# An antibody Fv against the phosphatase NudJ

Target, bacterial NudJ: MTGWRPTVAAIIERNGRFLVVEETDGVHPERVFNQPAGHVDPGETMLEAVVRETMEETGLPFTPRAFLGVYHLKAKNGRDYLRSAFIGTVPEGREPAPRDPVILACHWLTREEINARPRSSVVVACIDDYLAGTRYPLSVVEHVFSDR

Starting Fv: VH: DVQLQESGPSLVKPSQTLSLTCSVTGDSFSSNVWSWIRKFPGNRLEYMGYVSYNGYTEYNPSLKSRISITRDTSKNQYYLDLNSVTTEDTATYYCANLDEGYWGQGTLVTVSA VL: DIVLTQSPATLSVTPGNSVSLSCRASQSVKAYLHWYQQKSHESPRLLIKYGSERVSGIPSRFRGRGRGTRFRLSINSVETEDFGMYFCQQDRTDIATFGGGTKLEIK

Co-folded model of the target and the binder:
Amino acid sequence: MTGWRPTVAAIIERNGRFLVVEETDGVHPERVFNQPAGHVDPGETMLEAVVRETMEETGLPFTPRAFLGVYHLKAKNGRDYLRSAFIGTVPEGREPAPRDPVILACHWLTREEINARPRSSVVVACIDDYLAGTRYPLSVVEHVFSDR
Amino acid sequence: DVQLQESGPSLVKPSQTLSLTCSVTGDSFSSNVWSWIRKFPGNRLEYMGYVSYNGYTEYNPSLKSRISITRDTSKNQYYLDLNSVTTEDTATYYCANLDEGYWGQGTLVTVSA
Amino acid sequence: DIVLTQSPATLSVTPGNSVSLSCRASQSVKAYLHWYQQKSHESPRLLIKYGSERVSGIPSRFRGRGRGTRFRLSINSVETEDFGMYFCQQDRTDIATFGGGTKLEIK
Repeated sequence: MTGWRPTVAAIIERNGRFLVVEETDGVHPERVFNQPAGHVDPGETMLEAVVRETMEETGLPFTPRAFLGVYHLKAKNGRDYLRSAFIGTVPEGREPAPRDPVILACHWLTREEINARPRSSVVVACIDDYLAGTRYPLSVVEHVFSDR
Repeated sequence: DVQLQESGPSLVKPSQTLSLTCSVTGDSFSSNVWSWIRKFPGNRLEYMGYVSYNGYTEYNPSLKSRISITRDTSKNQYYLDLNSVTTEDTATYYCANLDEGYWGQGTLVTVSA
Repeated sequence: DIVLTQSPATLSVTPGNSVSLSCRASQSVKAYLHWYQQKSHESPRLLIKYGSERVSGIPSRFRGRGRGTRFRLSINSVETEDFGMYFCQQDRTDIATFGGGTKLEIK
């Protein structure tokens, strides 16, 4: 299973709007929308990764509340991404501001606004599953550290 | 085990097309990204571009007008064509899968009149 | 374009001593930074993935750390087989880039 990229994403909704980041792929100039998201680093749990990525990309402390699901994204270039999506909240009264200069902006957008320029189809798929009421307790995500 | 091996001419004249082949053994192209990288005199490495298993390509913008990377899945080979070469294209050329850390042995191509 | 700047360009060390190599990115690459060793007349050899993950078969004296724009490769108790070139490489962007390299040589 070489070549897989384990990632996490944060689904953050407030009054019908979702916290998203605006980014590029570094090759093409098109600016697209994504959830706060990134790689699970060596030695990190998925929960640690999603909190860290949200802080880096939006400047906001993320509190995971539920698990949304696992999404297998086969990217256009053929790479496999395993995206674990978490539902949660950020503090009210704080404006998002990226701490990572690759992130061009943060927005609170409706599903329709996001769907105009999503990074990939998984971005909207996560929102649609959330809106359909999909939620699992965080306890379904278990980090087991084996000695063998 | 996966092995990559470059083949092609070691000497190319200016203005011609540099054409190289990478032969891949011990793996298939499925779910993989296959790249060309070159190392100039002075040890500078440059990522040239890739072809994926489904034929999708992306190229370094500095080479975009001159480069083509293609593949033949029936032969487990992929190819580099670099048009209109100059002496500045003299380098050791590697085929590689960077995701897995697989590299060919490299082939020195000299561009000289 | 993400530029990777490696320092020092050359590092002279007596075997048995420890060294630290630096790689700085012009913008964040998150954890998408990898380290290679290249000895004379050999292909690059992947040492560290994702800033800190040692590849299977790489000796424990090699350690990577960092995230974002600042990364380091440490070699504890350098051995004679460790001399050569070291490159950092990022793939946060679809087109990867490499650092200019650090030459590790015997003092």

Numbering is sequential along each chain. Antibody residues are marked HC (heavy chain) or LC (light chain); unmarked residues belong to the target.

The site includes a loop from Lys74 to Arg79 facing the HC, and a helix bearing Glu53, Glu56 and Glu57 facing the LC. Arg5, His39 and loops around Gly26 and Asp100 also line it. All structures and effects here come from computation, with none measured by experiment.

Each candidate is compared with the baseline, the best design so far, initially the starting Fv.

## CDR-H2 and the light-chain loops

HC S52N/Y53D with LC T93N ranks far worse. In the baseline, HC Ser52 lies against Asn77, HC Tyr53 against Gly78 and LC Thr93 against Gly26. The candidate has no reliable modelled pose, so trading an aromatic ring for a charge is only one possible cause.

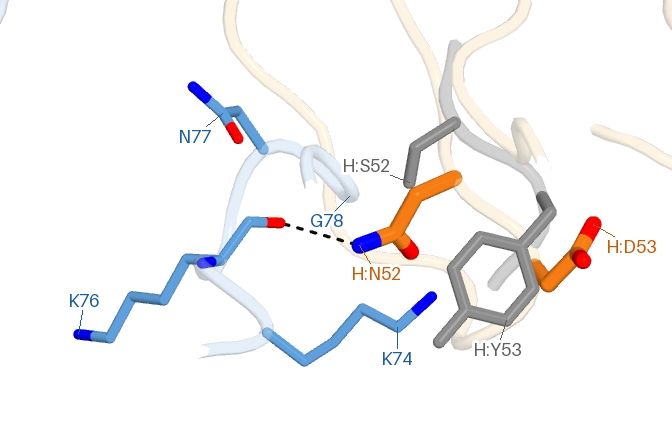
HC S52N/Y53D near Asn77 and Gly78, with old side chains gray, new ones orange and target residues blue. Here and below, any dashes link polar atoms that lie close in one sampled model; the text counts only contacts that most of the models share.

HC S52A/E58R with LC Y32N is a much poorer predicted binder. It removes the HC Ser52 hydroxyl, reverses the charge of HC Glu58, which hydrogen-bonds to His28, and takes the LC Tyr32 ring off His39. No dependable pose emerges to separate these effects.

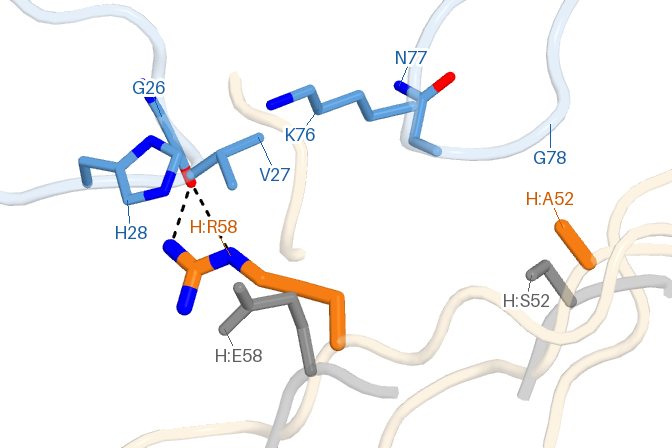
HC S52A/E58R near His28 and Asn77.

With HC E58S and LC E53W/D94Y, predicted affinity falls sharply. The replaced acids reach His28, Pro42 and Asn77, respectively. The large new rings may be hard to accommodate, but the pose is too uncertain to tell.

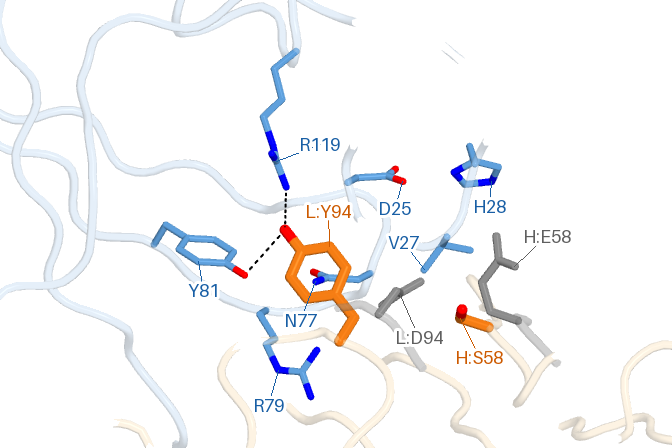
HC E58S and LC D94Y near His28 and Asn77.

## Around Asn77 and His39

HC V33S ranks better and becomes the baseline. Valine in this CDR-H1 position only rests against Asn77, whereas serine hydrogen-bonds to its backbone, suggesting that a polar group suits the spot. Nearby, LC Asp91 gains a salt bridge to Arg79 and LC Tyr32 meets Arg5, while HC Asp99 loses its bridge to Arg5.

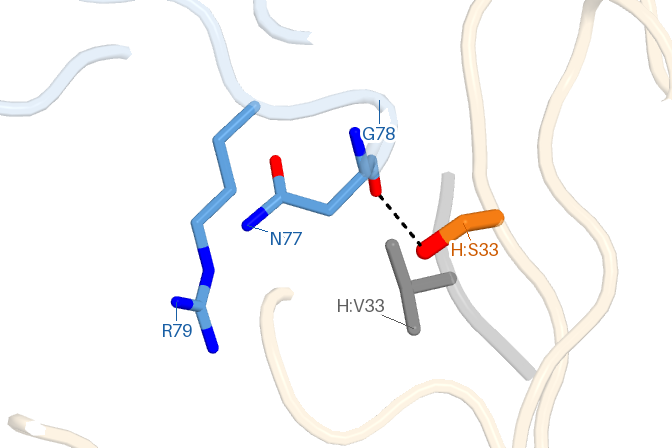
HC V33S beside Asn77, Gly78 and Arg79.

LC Y32L strengthens the modelled interaction and is kept. The CDR-L1 tyrosine presses on both Arg5 and His39; leucine touches only His39, and HC Asp99 recovers its salt bridge to Arg5. The smaller side chain may leave the arginine room to pair.

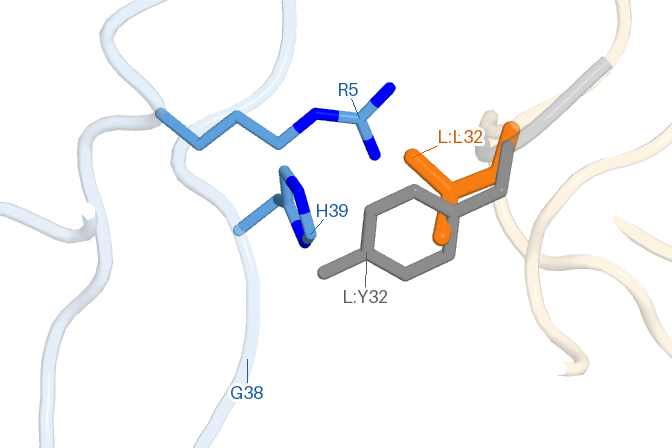
LC Y32L beside Arg5 and His39.

LC L32F lowers predicted affinity greatly. Phenylalanine keeps the His39 contact and brings a ring back against Arg5, while LC Gln27, LC Lys30 and LC Thr93 lose packing on Val102, Glu53 and Gly26. Bulk here plausibly unsettles the neighbouring loops.

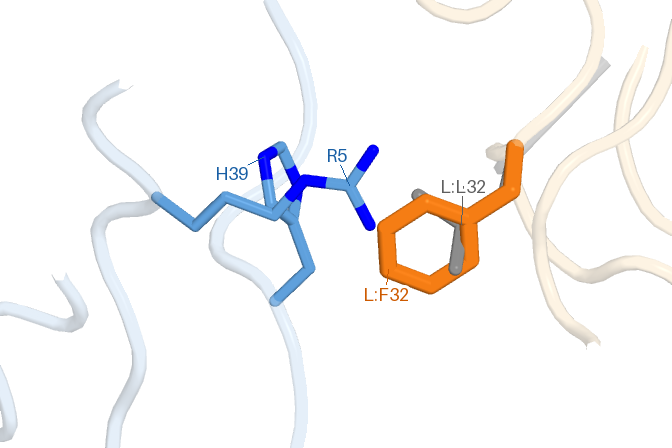
LC L32F beside Arg5 and His39.

## The acidic patch and the Lys74 loop

HC N32I with LC S28Y/A96P is a better predicted binder and the new baseline. LC Ser28 hardly reaches the target, but tyrosine is long enough to lie against Glu56 and Asp100 and hydrogen-bond to Glu56. HC Ile32 only grazes Gly78, and LC Pro96 has no lasting contact. The tyrosine is the most visible change, though the others could help by shaping their loops.

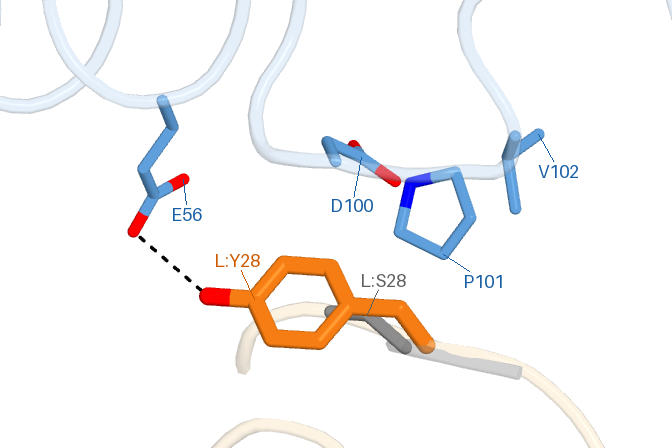
LC S28Y near Glu56, Asp100, Pro101 and Val102.

HC Y53G/Y56E with LC T93G ranks far worse and yields no trustworthy pose. The baseline's CDR-H2 tyrosines cover Lys74, Gly78 and Lys76, and LC Thr93 meets Gly26. Glycines remove packing surface and add flexibility, which a potential charge pair with Lys76 may not repay.

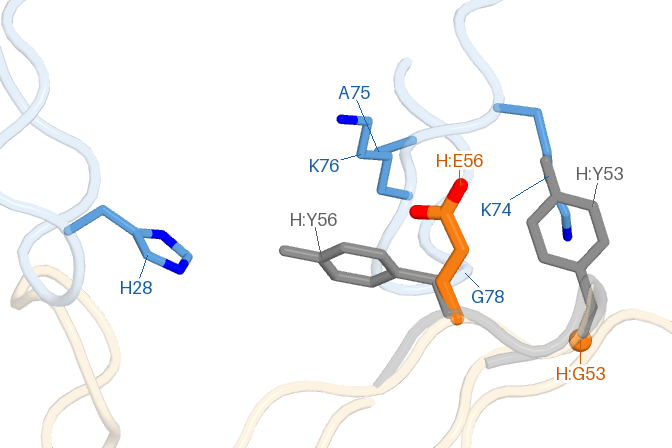
HC Y53G/Y56E near Lys74, Lys76 and Gly78, with the candidate overlaid on the baseline pose.

The modelled interaction gets much weaker with LC L32E. Glutamate forms a salt bridge to Arg5 but gives up leucine's packing on His39. Arg5 already has acidic partners, so another may not offset the cost of burying a charge.

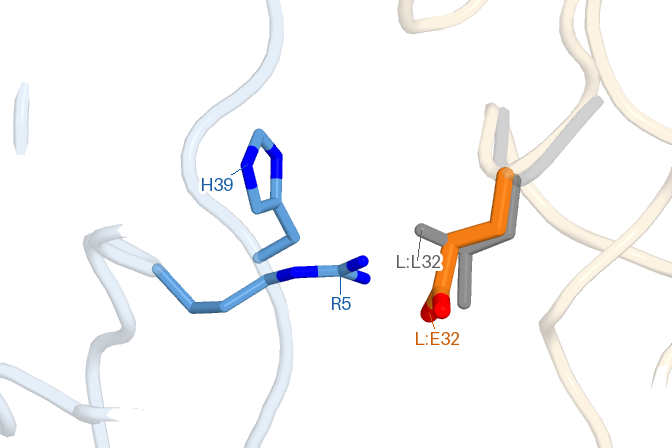
LC L32E beside Arg5 and His39.

Predicted affinity is lower for HC S33N with LC Y28H/Y50Q. HC Asn33 preserves the bond to the Asn77 backbone. LC His28 keeps Asp100 but loses Glu56, and LC Gln50 keeps Pro42 but loses the tyrosine's hydrogen bond to Arg5 and packing on His39. The LC losses are the likelier explanation, though neither is tested alone.

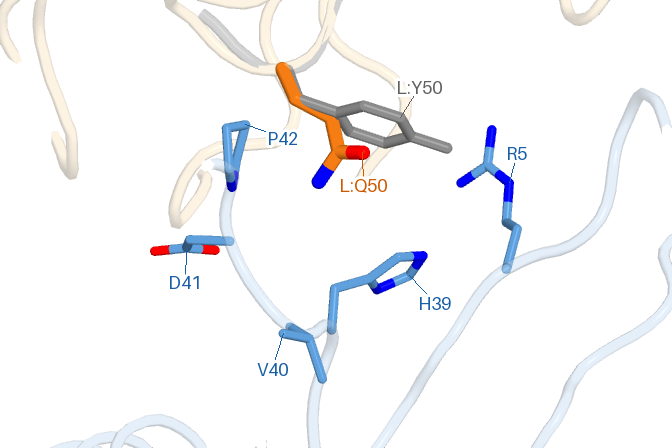
LC Y50Q near Arg5, His39 and Pro42.

HC S31E/G101D with LC T93F ranks better and is carried forward. HC Glu31 retains the backbone hydrogen bond to Lys74 and adds packing and a salt bridge with it. LC Phe93 extends threonine's Gly26 contact to the nonpolar Val102. HC Asp101 makes no persistent contact, and LC Asp94 loses its bond to Asn77. Charge pairing and added nonpolar contact could both contribute.

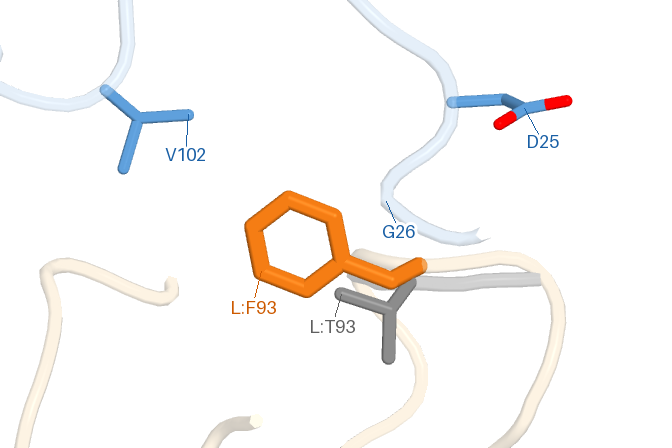
LC T93F near Asp25, Gly26 and Val102.

HC E31Y/S52V with LC F93L is a poorer predicted binder. HC Tyr31 cannot form the salt bridge to Lys74, and HC Val52 lacks the hydroxyl with which serine bonds to the Lys76 and Gly78 backbone. LC Leu93 touches Asp25 and Gly26 but misses Val102. HC Ser33 and HC Tyr53 also lose contacts, suggesting a looser hold on the whole Lys74 loop.

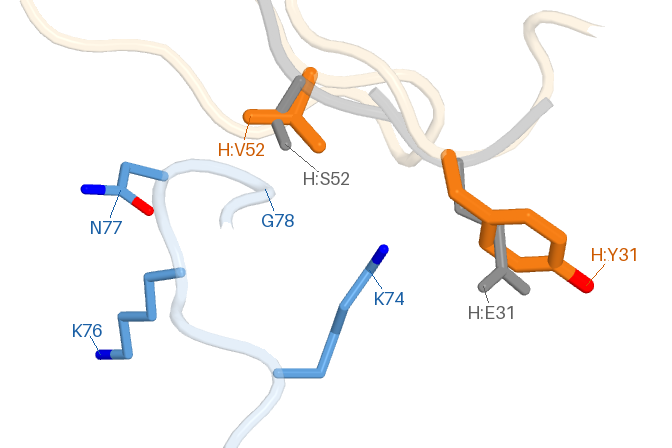
HC E31Y/S52V near Lys74, Lys76, Asn77 and Gly78.

## CDR-L1 and CDR-L3

LC Y28D/L32I/D94S weakens the modelled interaction considerably. LC Asp28 gives up tyrosine's contacts with Glu56, Asp100 and Pro101 and puts a negative charge near Asp100, a plausible source of repulsion. LC Ile32 still meets His39, and LC Ser94 hydrogen-bonds to Asp25 in place of a backbone pairing. LC Lys30 gains salt bridges but loses its bond to the Ala37 backbone.

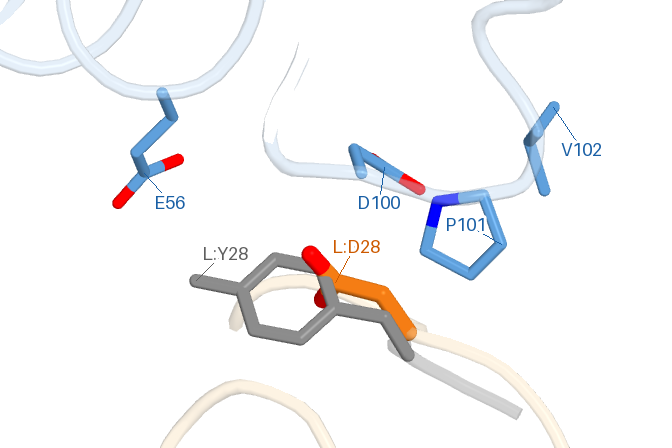
LC Y28D near Glu56, Asp100, Pro101 and Val102.

LC A31H ranks worse. Alanine just brushes Asp41, while histidine hydrogen-bonds to it and packs against His39, Asp41 and Pro42. Only LC Glu53's contact with Pro42 is lost, so the contacts do not readily explain the result.

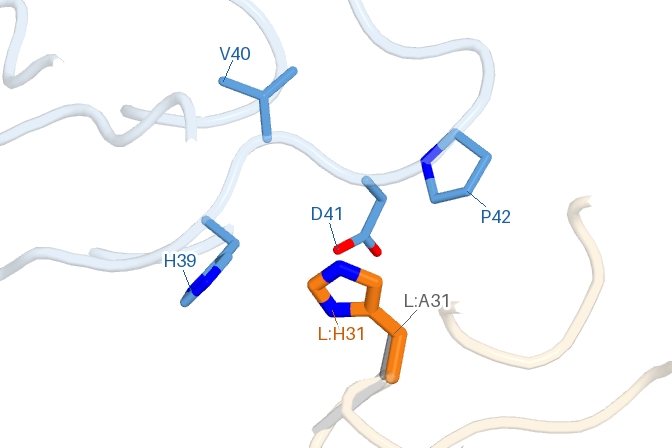
LC A31H near His39, Asp41 and Pro42.

For LC K30R, predicted affinity drops. Arginine keeps lysine's bond to the Ala37 backbone and salt bridges to Glu53 and Glu57, and adds a bridge to Asp100, but no longer packs on Glu53. Its broader tip may fit this acidic pocket less well.

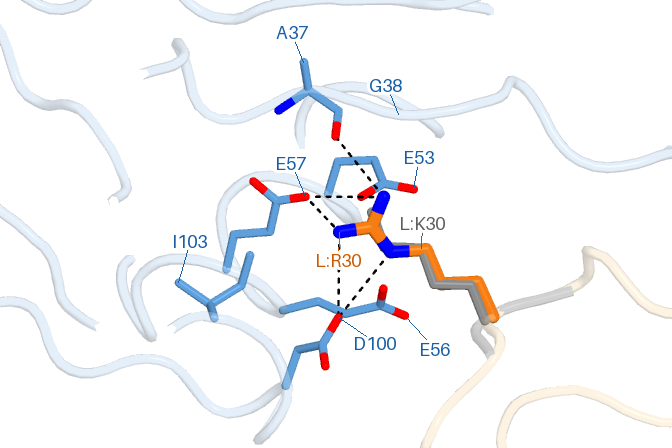
LC K30R among Ala37, Glu53, Glu57 and Asp100.

HC Y53I with LC R92K/F93L ranks much worse. HC Ile53 scarcely reaches Lys74 and leaves Gly78. LC Lys92 retains arginine's salt bridge to Asp100 but not its packing on Val102, and LC Leu93 only skims the surface phenylalanine covered. HC Glu31 also loses its bonds to Lys74. Thinner packing on both chains probably contributes.

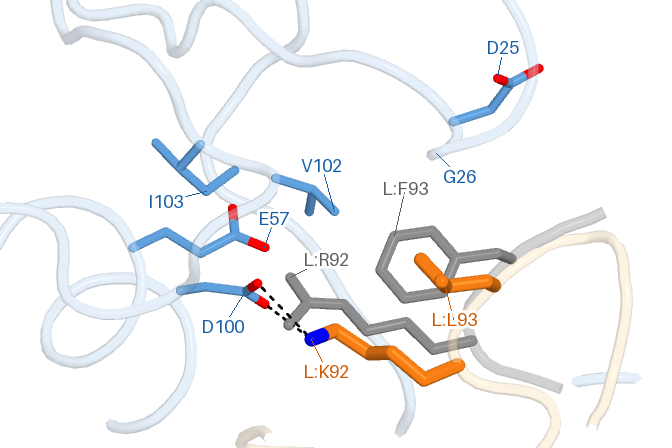
LC R92K/F93L near Gly26, Asp100 and Val102.

## The interface as a whole

The best design carries HC S31E/N32I/V33S/G101D and LC S28Y/Y32L/T93F/A96P. It ranks far better than the starting Fv, and its interface is predicted with confidence.

Final Fv: VH: DVQLQESGPSLVKPSQTLSLTCSVTGDSFSEISWSWIRKFPGNRLEYMGYVSYNGYTEYNPSLKSRISITRDTSKNQYYLDLNSVTTEDTATYYCANLDEDYWGQGTLVTVSA VL: DIVLTQSPATLSVTPGNSVSLSCRASQYVKALLHWYQQKSHESPRLLIKYGSERVSGIPSRFRGRGRGTRFRLSINSVETEDFGMYFCQQDRFDIPTFGGGTKLEIK

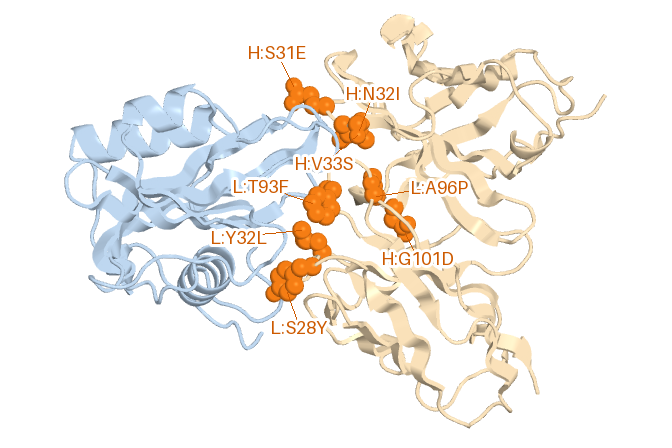
The final complex, with the target pale blue, the Fv pale orange and side chains that differ from the start as orange spheres.

Along the Lys74 loop, the predictions favor small hydrogen-bonding side chains at HC 33 and 52, an acid at HC 31, and tyrosines at HC 53 and 56. At the acidic patch they favor lysine at LC 30 and a long, neutral tyrosine at LC 28, alongside salt bridges from LC Arg67 and LC Arg92. Arg5 and Arg79 pair with HC Asp99 and LC Asp91, while leucine at LC 32 covers His39 and phenylalanine at LC 93 spans Gly26 and Val102.

The clearest preferences, isolated by single replacements, are HC Ser33, LC Leu32 and LC Lys30; the others rest on combined changes or on contacts alone. The predictions argue against a ring or an acid at LC 32, histidine at LC 31 and arginine at LC 30, and more tentatively against an acid at LC 28 or removing the CDR-H2 tyrosines. On this surface, an extra salt bridge does not by itself raise predicted affinity, and the fit of the side chain appears to matter as much.